The target is a bacterial PemK-like protein, and the binder is a nanobody (VHH).

Target sequence: MTPGSVFFDTNFSFHDGESGEKLFVVLGWDSGVAIVAKTTSRQHGRGTTFGCQPNDRLHNFYLPQHSCYFKKCTWVCLNEFYELNANEVLQKRFSGIISPVCNLTSDILKKLQLCALESLDISGRHENIIESSLV

Starting nanobody sequence: EVQLVESGGGVVQPGRSLRLSCAASGFTISNAVMSWVRQAPGKGLEWIGDIYKDGSTDYNPSLKSLVTISRDDSTNTLYLQMNSLRAEDTAIYYCAKHELYGGKPSHLWGKGTLVTVSS

The two are predicted to dock like this:
Amino acid sequence: MTPGSVFFDTNFSFHDGESGEKLFVVLGWDSGVAIVAKTTSRQHGRGTTFGCQPNDRLHNFYLPQHSCYFKKCTWVCLNEFYELNANEVLQKRFSGIISPVCNLTSDILKKLQLCALESLDISGRHENIIESSLV
Amino acid sequence: EVQLVESGGGVVQPGRSLRLSCAASGFTISNAVMSWVRQAPGKGLEWIGDIYKDGSTDYNPSLKSLVTISRDDSTNTLYLQMNSLRAEDTAIYYCAKHELYGGKPSHLWGKGTLVTVSS
């Protein structure tokens, strides 16, 4: 899986220590490390202008219905980033924990990556990894 | 019964090309995300690439210039074209199916086909 891949994880460990099922988008990849962001179909005050939300406190990126294999409106949450090891991802794919779902078009991916680089919550390390894999 | 059967492996000289096939039965190949993976002797698994339901492809960046994944929906067959083969491409090559069934991952692996690159 490379930038733009959308995948489902049935047992992801979040920053708060909870585990659960979630859809993710790969934002960047460099030297066996992937940067991913979670998605949500719950609006909760989120904007619906396609793409990067300029006044959104949570720095969401809006994907309209059917922009990938999504049946609902979907937001990529660019206020929280996760780092995954490529070997771990491959092992989770083989064990059935991770399933790839769809691949974003390069146009959408570029806009998403640029939006992520504007996040106030991105670290310098994650910024560099996303920049190295810009489409 | 759902099955994946790889074929087309064998001994090939360095610098040559080879096309591997993965015949699928028991499901429609275009309804799943299909993958190629390989394992060299004494090494871990290496992802080669994916082909998504819409036909878009995604490749391991280290292999992208050397490989092409395609499928033929009329014969329900997945292909891996490999060019400019090197000794380090010697491996068992597997095709895989990834699917969300009832919202849960479900996947299947073939038994593999051996490719040996040797002069």

Residues are numbered sequentially along each chain, not by an antibody scheme. The site on the target runs from a helix carrying L90, R93, F94 and S95, through a short loop at G96 and I97, into a strand from I98 to N103. It also takes in the N-terminal residues M1, T2, S5, F8 and T10. All structures and outcomes here are model predictions, not experimental measurements.

Each trial makes one mutation in the parent, meaning the best design up to that point.

## Trial 1: H107Y

H107, in the binder's CDR3, hydrogen-bonds to the backbone of target F94 and rests against F94, S95 and G96. The H107Y variant is predicted to be a worse binder than the parent and is dropped. It cannot be placed reliably on the target, so its contacts are unknown. The longer tyrosine may fit poorly at the end of the helix.

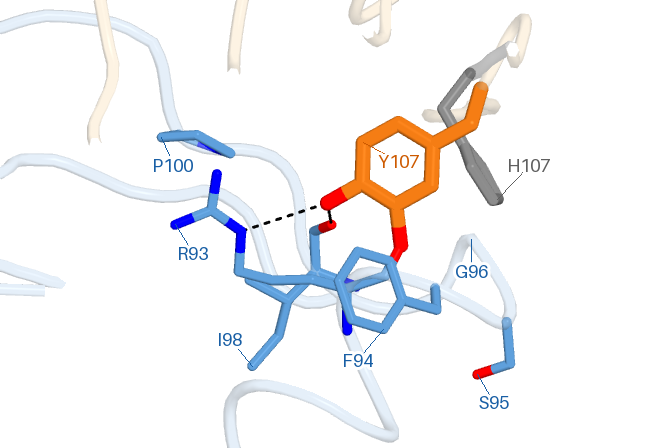
H107Y near target F94, S95 and G96, with the old side chain in gray, the new one in orange and target residues in blue. The close-ups each come from a single predicted structure, whose polar contacts are dashed; the text counts only contacts that most of the models share.

## Trial 2: D58S

D58, in CDR2, lies against target T2 and hydrogen-bonds to its backbone and side chain, as well as to S5. The predicted binding outcome for D58S, compared with the parent, is a wash, and the parent stays. Serine keeps a hydrogen bond to T2, while binder V33 picks up contact with target V101. The aspartate's other bonds may be worth little, perhaps because water can replace them.

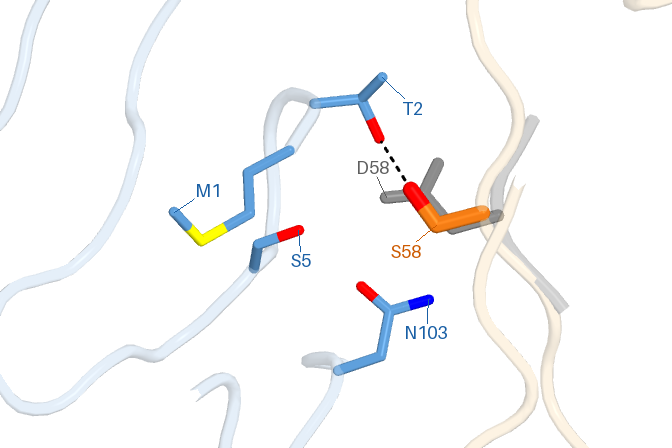
D58S with target M1, T2, S5 and N103.

## Trial 3: D50M

D50, also in CDR2, forms a salt bridge with target R93. Placed in the parent, D50M shifts predicted binding sharply for the worse and is not kept. The variant has no dependable pose. Methionine cannot form the salt bridge, which probably leaves the arginine in the interface without a countercharge.

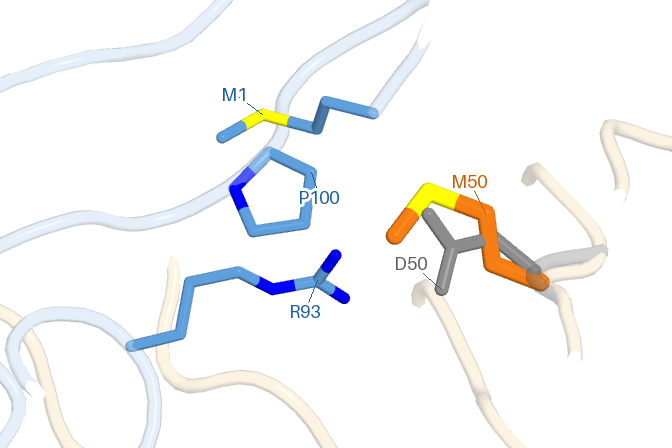
D50M laid onto the parent's pose, with target M1, R93 and P100.

## Trial 4: V33M

V33, in CDR1, sits against target P100. The modelled complex bearing V33M is likely much looser than the parent's, so valine stays. The model does not settle on a binding geometry. A plausible reading is that the space beside the rigid proline suits a short side chain and cannot take a long one.

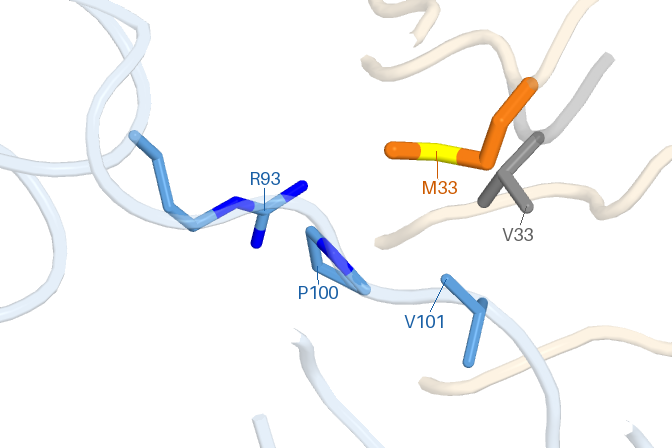
V33M with target R93, P100 and V101.

## Trial 5: S35K

S35, in CDR1, hydrogen-bonds to target R93. In this model, S35K appears to leave the nanobody far worse at binding, and it is discarded. The new contacts are too uncertain to describe. Lysine is much longer than serine and probably crowds R93, while also bringing a like charge close to it.

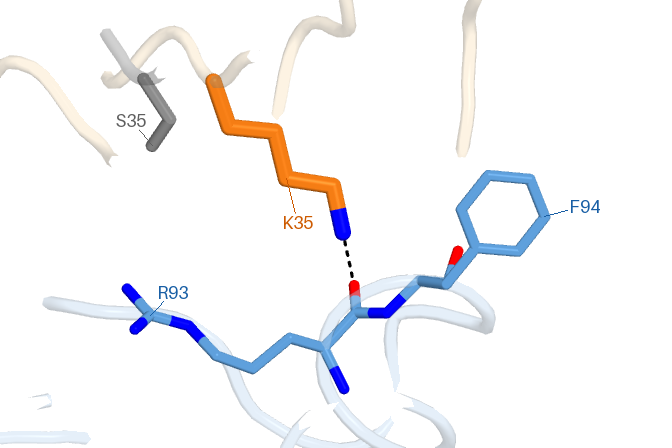
S35K with target R93 and F94.

## Trial 6: D58T

D58T replaces the binder aspartate that hydrogen-bonds to target T2 and S5. The variant is predicted to be about as good a binder as the parent, which is retained. Threonine only grazes target T2 and N103. Together with D58S, this suggests that the hydrogen bonds at this position contribute little overall.

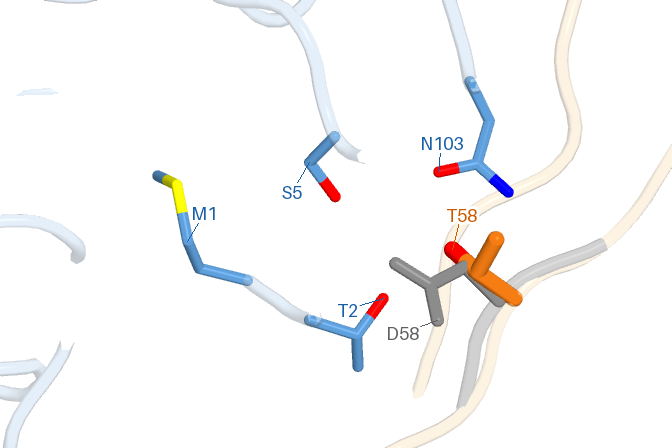
D58T with target M1, T2, S5 and N103.

## Trial 7: S35D

S35D puts a negative charge where the binder's serine hydrogen-bonds to target R93. Against the parent, the computed binding outcome is a large loss, and serine stays. No trustworthy pose emerges. Although aspartate often pairs well with arginine, R93 already has binder D50 as a partner, and another carboxylate may be hard to bury nearby. With both charges faring badly, the position seems to suit something small and neutral.

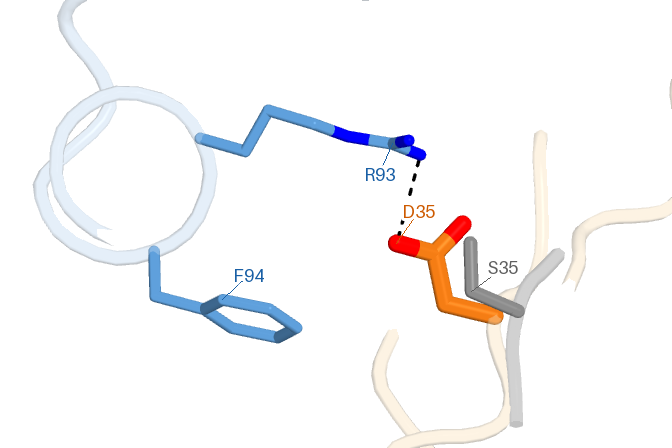
S35D with target R93 and F94.

## Trial 8: P105I

P105, in CDR3, contacts target F8, T10 and S99. Placed in the parent, P105I shifts predicted binding favorably, and the variant becomes the new parent.

Isoleucine keeps those contacts and also reaches target G96, I97 and I98. Elsewhere, binder A96 meets target F94, while binder L45 loses touch with F94 and binder Y52 with P100. The gain probably comes from a larger hydrophobic side chain covering more of the loop and strand, though removing proline may also let CDR3 adjust.

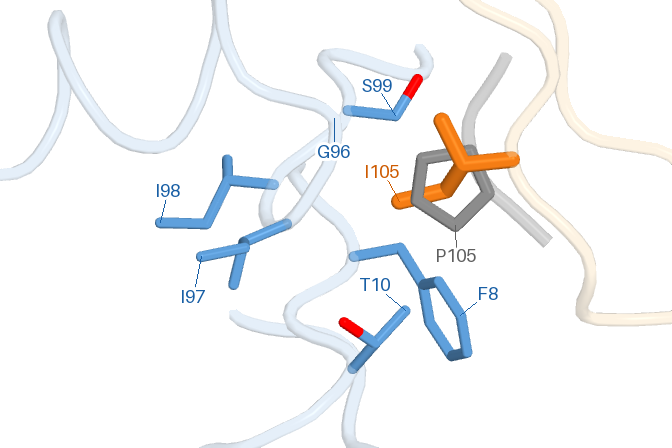
P105I with target F8, T10 and G96 through S99.

## Trial 9: E99L

Binder E99, in CDR3, only brushes target S99. The modelled complex bearing E99L is likely about as tight as the parent's, and the mutation is not carried forward. Leucine makes the same marginal contact. Binder L45 regains target F94, and binder I105 loses target I97. The added hydrophobic surface seems to find little to cover.

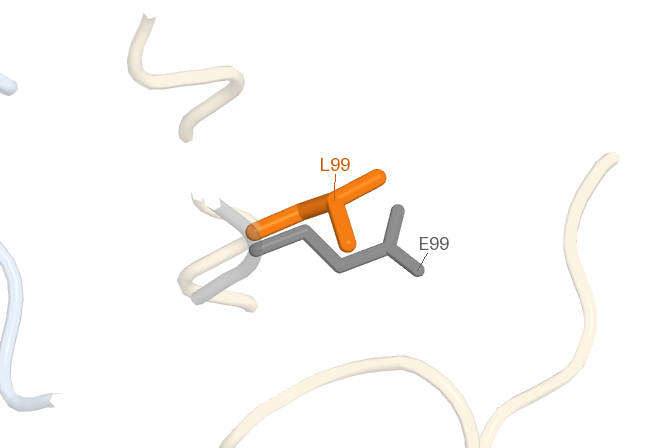
E99L in the binder, with no target residue close enough to draw.

## Trial 10: H107R

Binder H107 still hydrogen-bonds to the backbone of target F94 and lies against F94, S95 and G96. In this model, H107R appears to leave the nanobody much worse at binding, so histidine is kept. Where the variant sits is uncertain. Arginine, like tyrosine, is longer than histidine, so limited room at the helix end could explain both results, with charge a possible further cost.

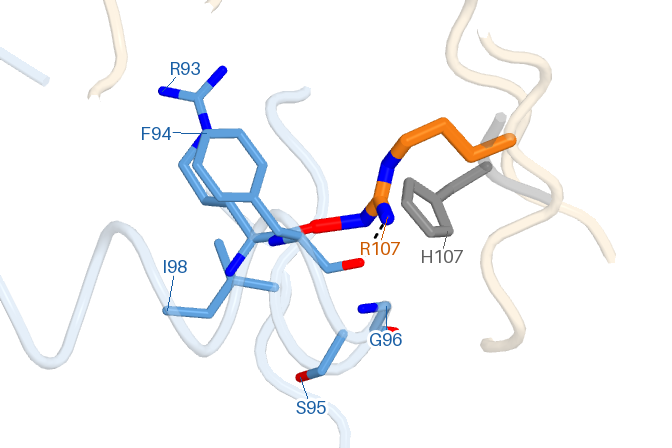
H107R with target R93, F94, S95 and G96.

## Trial 11: L100K

In the current parent, CDR3 residue L100 nestles against target F8 and Y69. The L100K variant is predicted to be a far worse binder than the parent and is dropped. Its contacts cannot be read with confidence. Leucine suits these aromatic rings, whereas lysine would likely have to shed water from its charged tip to occupy the same spot.

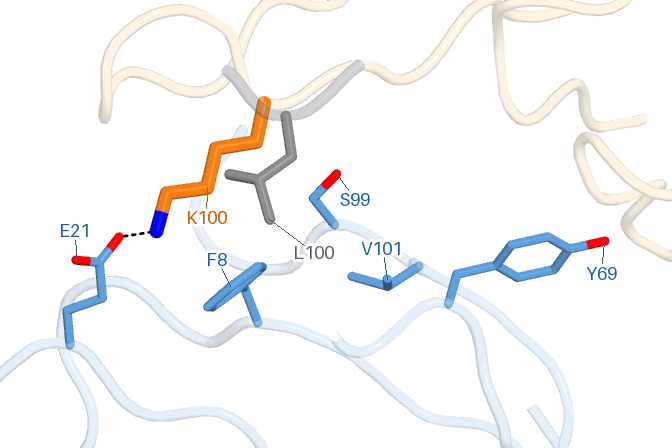
L100K with target F8, E21 and Y69.

## Trial 12: H98F

H98, in CDR3, now contacts target R93, F94 and P100. The predicted binding outcome for H98F, relative to the parent, is a gain, and the mutation joins P105I in the new parent.

Phenylalanine lies against target R93, S99 and P100, and binder H107 no longer rests on target F94. A larger, nonpolar ring probably fills the space by the arginine and proline better. Both kinds of side chain tend to interact well with an aromatic face.

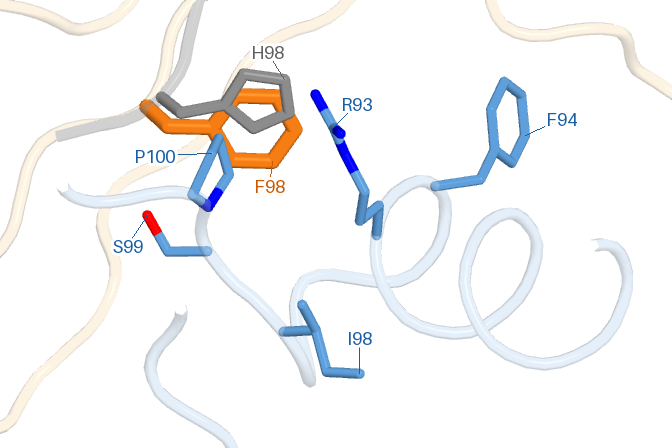
H98F with target R93, F94, S99 and P100.

## Trial 13: F98G

F98G removes the binder ring that touches target R93, S99 and P100. Placed in the parent, it shifts predicted binding strongly in the unfavorable direction, and F98 stays. The model finds no reliable placement. Glycine presumably leaves a cavity in the interface and may also make the base of CDR3 more flexible.

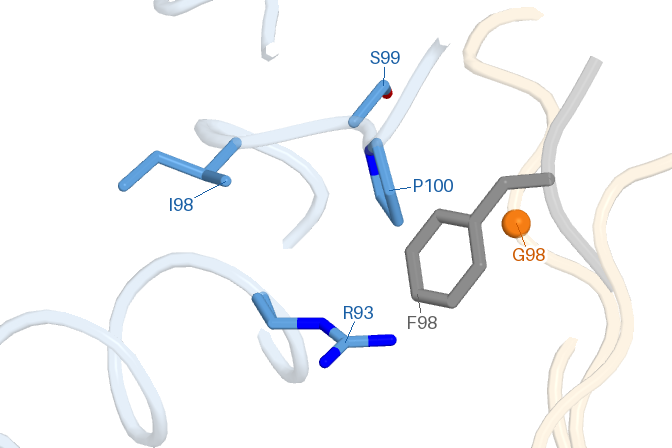
F98G with target R93, I98, S99 and P100.

## Trial 14: E99L alongside F98

E99L is now made in the parent carrying F98, where binder E99 has no lasting contact with the target. The modelled complex is likely looser than the parent's, so glutamate stays. Leucine just skims target S99, and binder F98 loses its contact with that residue. The mutation may disturb the neighboring phenylalanine, which would explain why it makes little difference when histidine occupies that place.

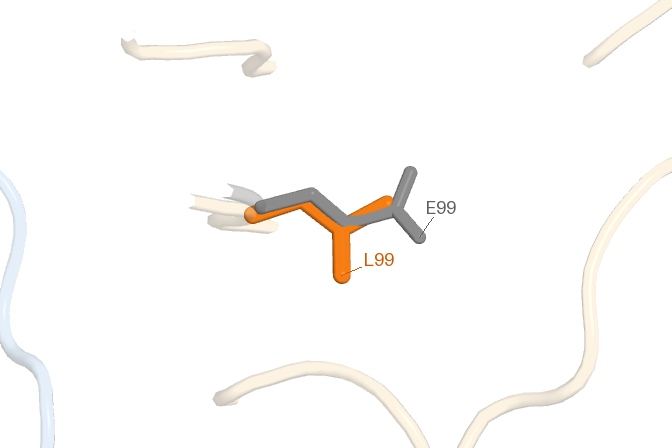
E99L, with no target residue near enough to be shown.

## Trial 15: G102D

G102, in CDR3, makes no persistent contact with the target. In this model, G102D appears to leave the nanobody no better or worse at binding, and the parent is unchanged. Aspartate does not engage the target either. It probably faces solvent, where a charge is easily tolerated.

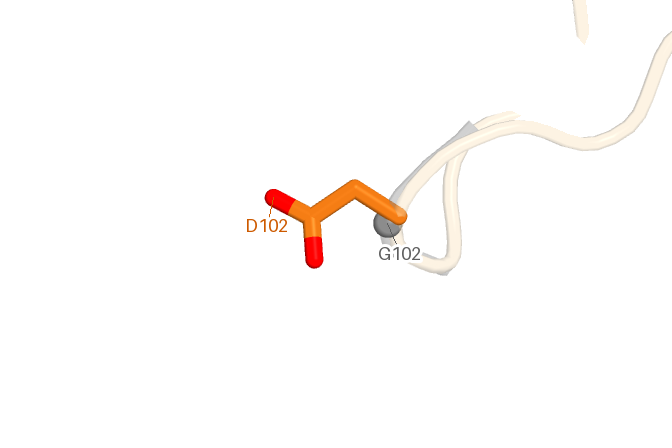
G102D in the binder, with no target residue within drawing range.

## Trial 16: S35G

S35G removes the binder hydroxyl that hydrogen-bonds to target R93. The variant is predicted to be a worse binder than the parent and is not kept.

Glycine has no consistent target contact, and the interface shifts. Binder H107 gains a hydrogen bond to the backbone of target I98 and contact with S99, but leaves G96. Binder V33 loses target V101, and binder F98 loses target S99. Taken with the lysine and aspartate results, this suggests that being small and neutral is not enough, and that the bond to R93 matters too.

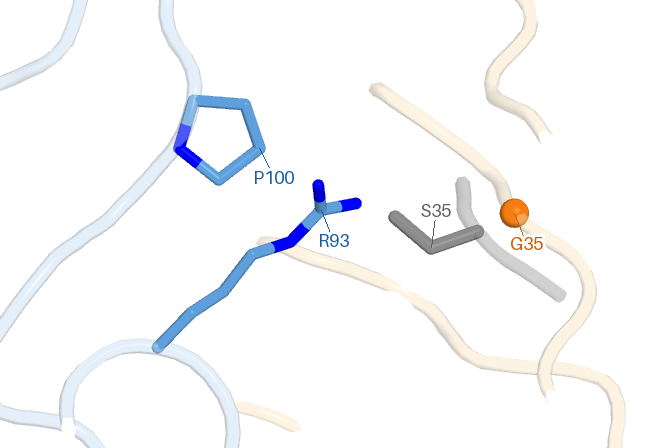
S35G with target R93 and P100.

## Trial 17: F98L

F98L puts a branched aliphatic side chain in place of the binder ring that meets target R93, S99 and P100. Compared with the parent, the computed binding outcome is a large loss, and phenylalanine stays. The pose is too uncertain to give contacts. Since leucine and glycine both fare badly, while histidine supports a modelled interface, a flat ring seems to matter more than hydrophobicity alone.

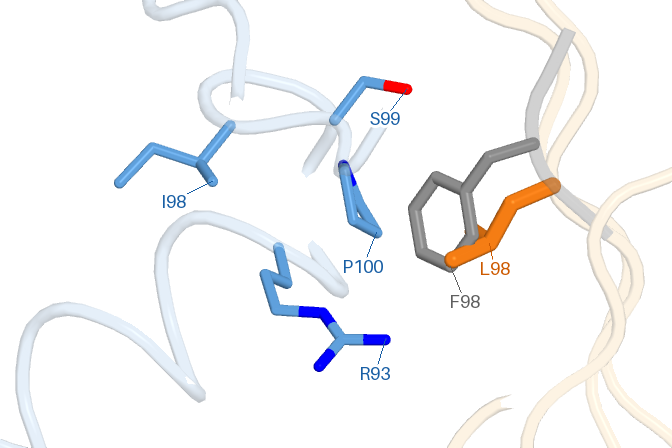
F98L with target R93, I98, S99 and P100.

## The resulting design

The best design is the one from trial 12, carrying P105I and H98F. It is predicted to bind far better than the starting nanobody, with moderate confidence in the modelled interface.

Final sequence: EVQLVESGGGVVQPGRSLRLSCAASGFTISNAVMSWVRQAPGKGLEWIGDIYKDGSTDYNPSLKSLVTISRDDSTNTLYLQMNSLRAEDTAIYYCAKFELYGGKISHLWGKGTLVTVSS

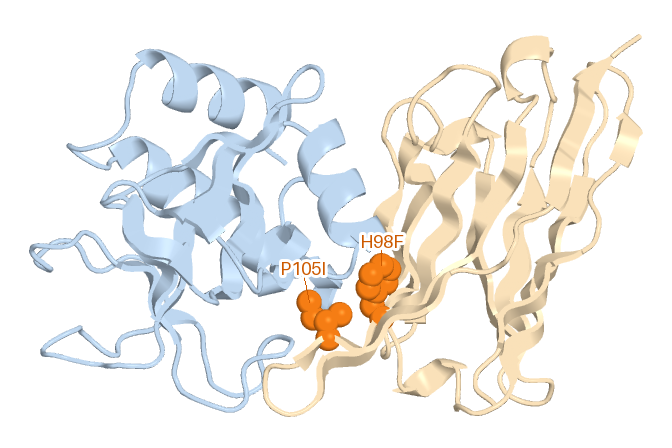
The whole final complex, with the target in pale blue, the binder in pale orange and the side chains changed by H98F and P105I as orange spheres.

## What the target wants from a binder

The predictions favor a binder built around target R93. That means an aspartate at binder position 50 for the salt bridge, a small, neutral hydrogen-bonding serine at 35, and an aromatic ring at 98 against both R93 and P100, with phenylalanine the best of those tried.

Around target F8 and the nearby strand, they favor hydrophobic side chains of matching size: isoleucine at binder position 105, leucine at 100 and a compact valine at 33. At the helix end, histidine at 107 is preferred to tyrosine or arginine. Binder L45, W47 and W109 cover the target's L90 and F94 patch, and binder Y52 lies along V101 to N103, but these positions are untested.

The changes to avoid are removing the partners of R93, adding charge at binder position 35, placing lysine at 100, lengthening 33 or 107, and losing the ring at 98. Leucine at 99 is also disfavored once F98 is present. Serine or threonine at 58 and aspartate at 102 are tolerated but bring no predicted gain in binding.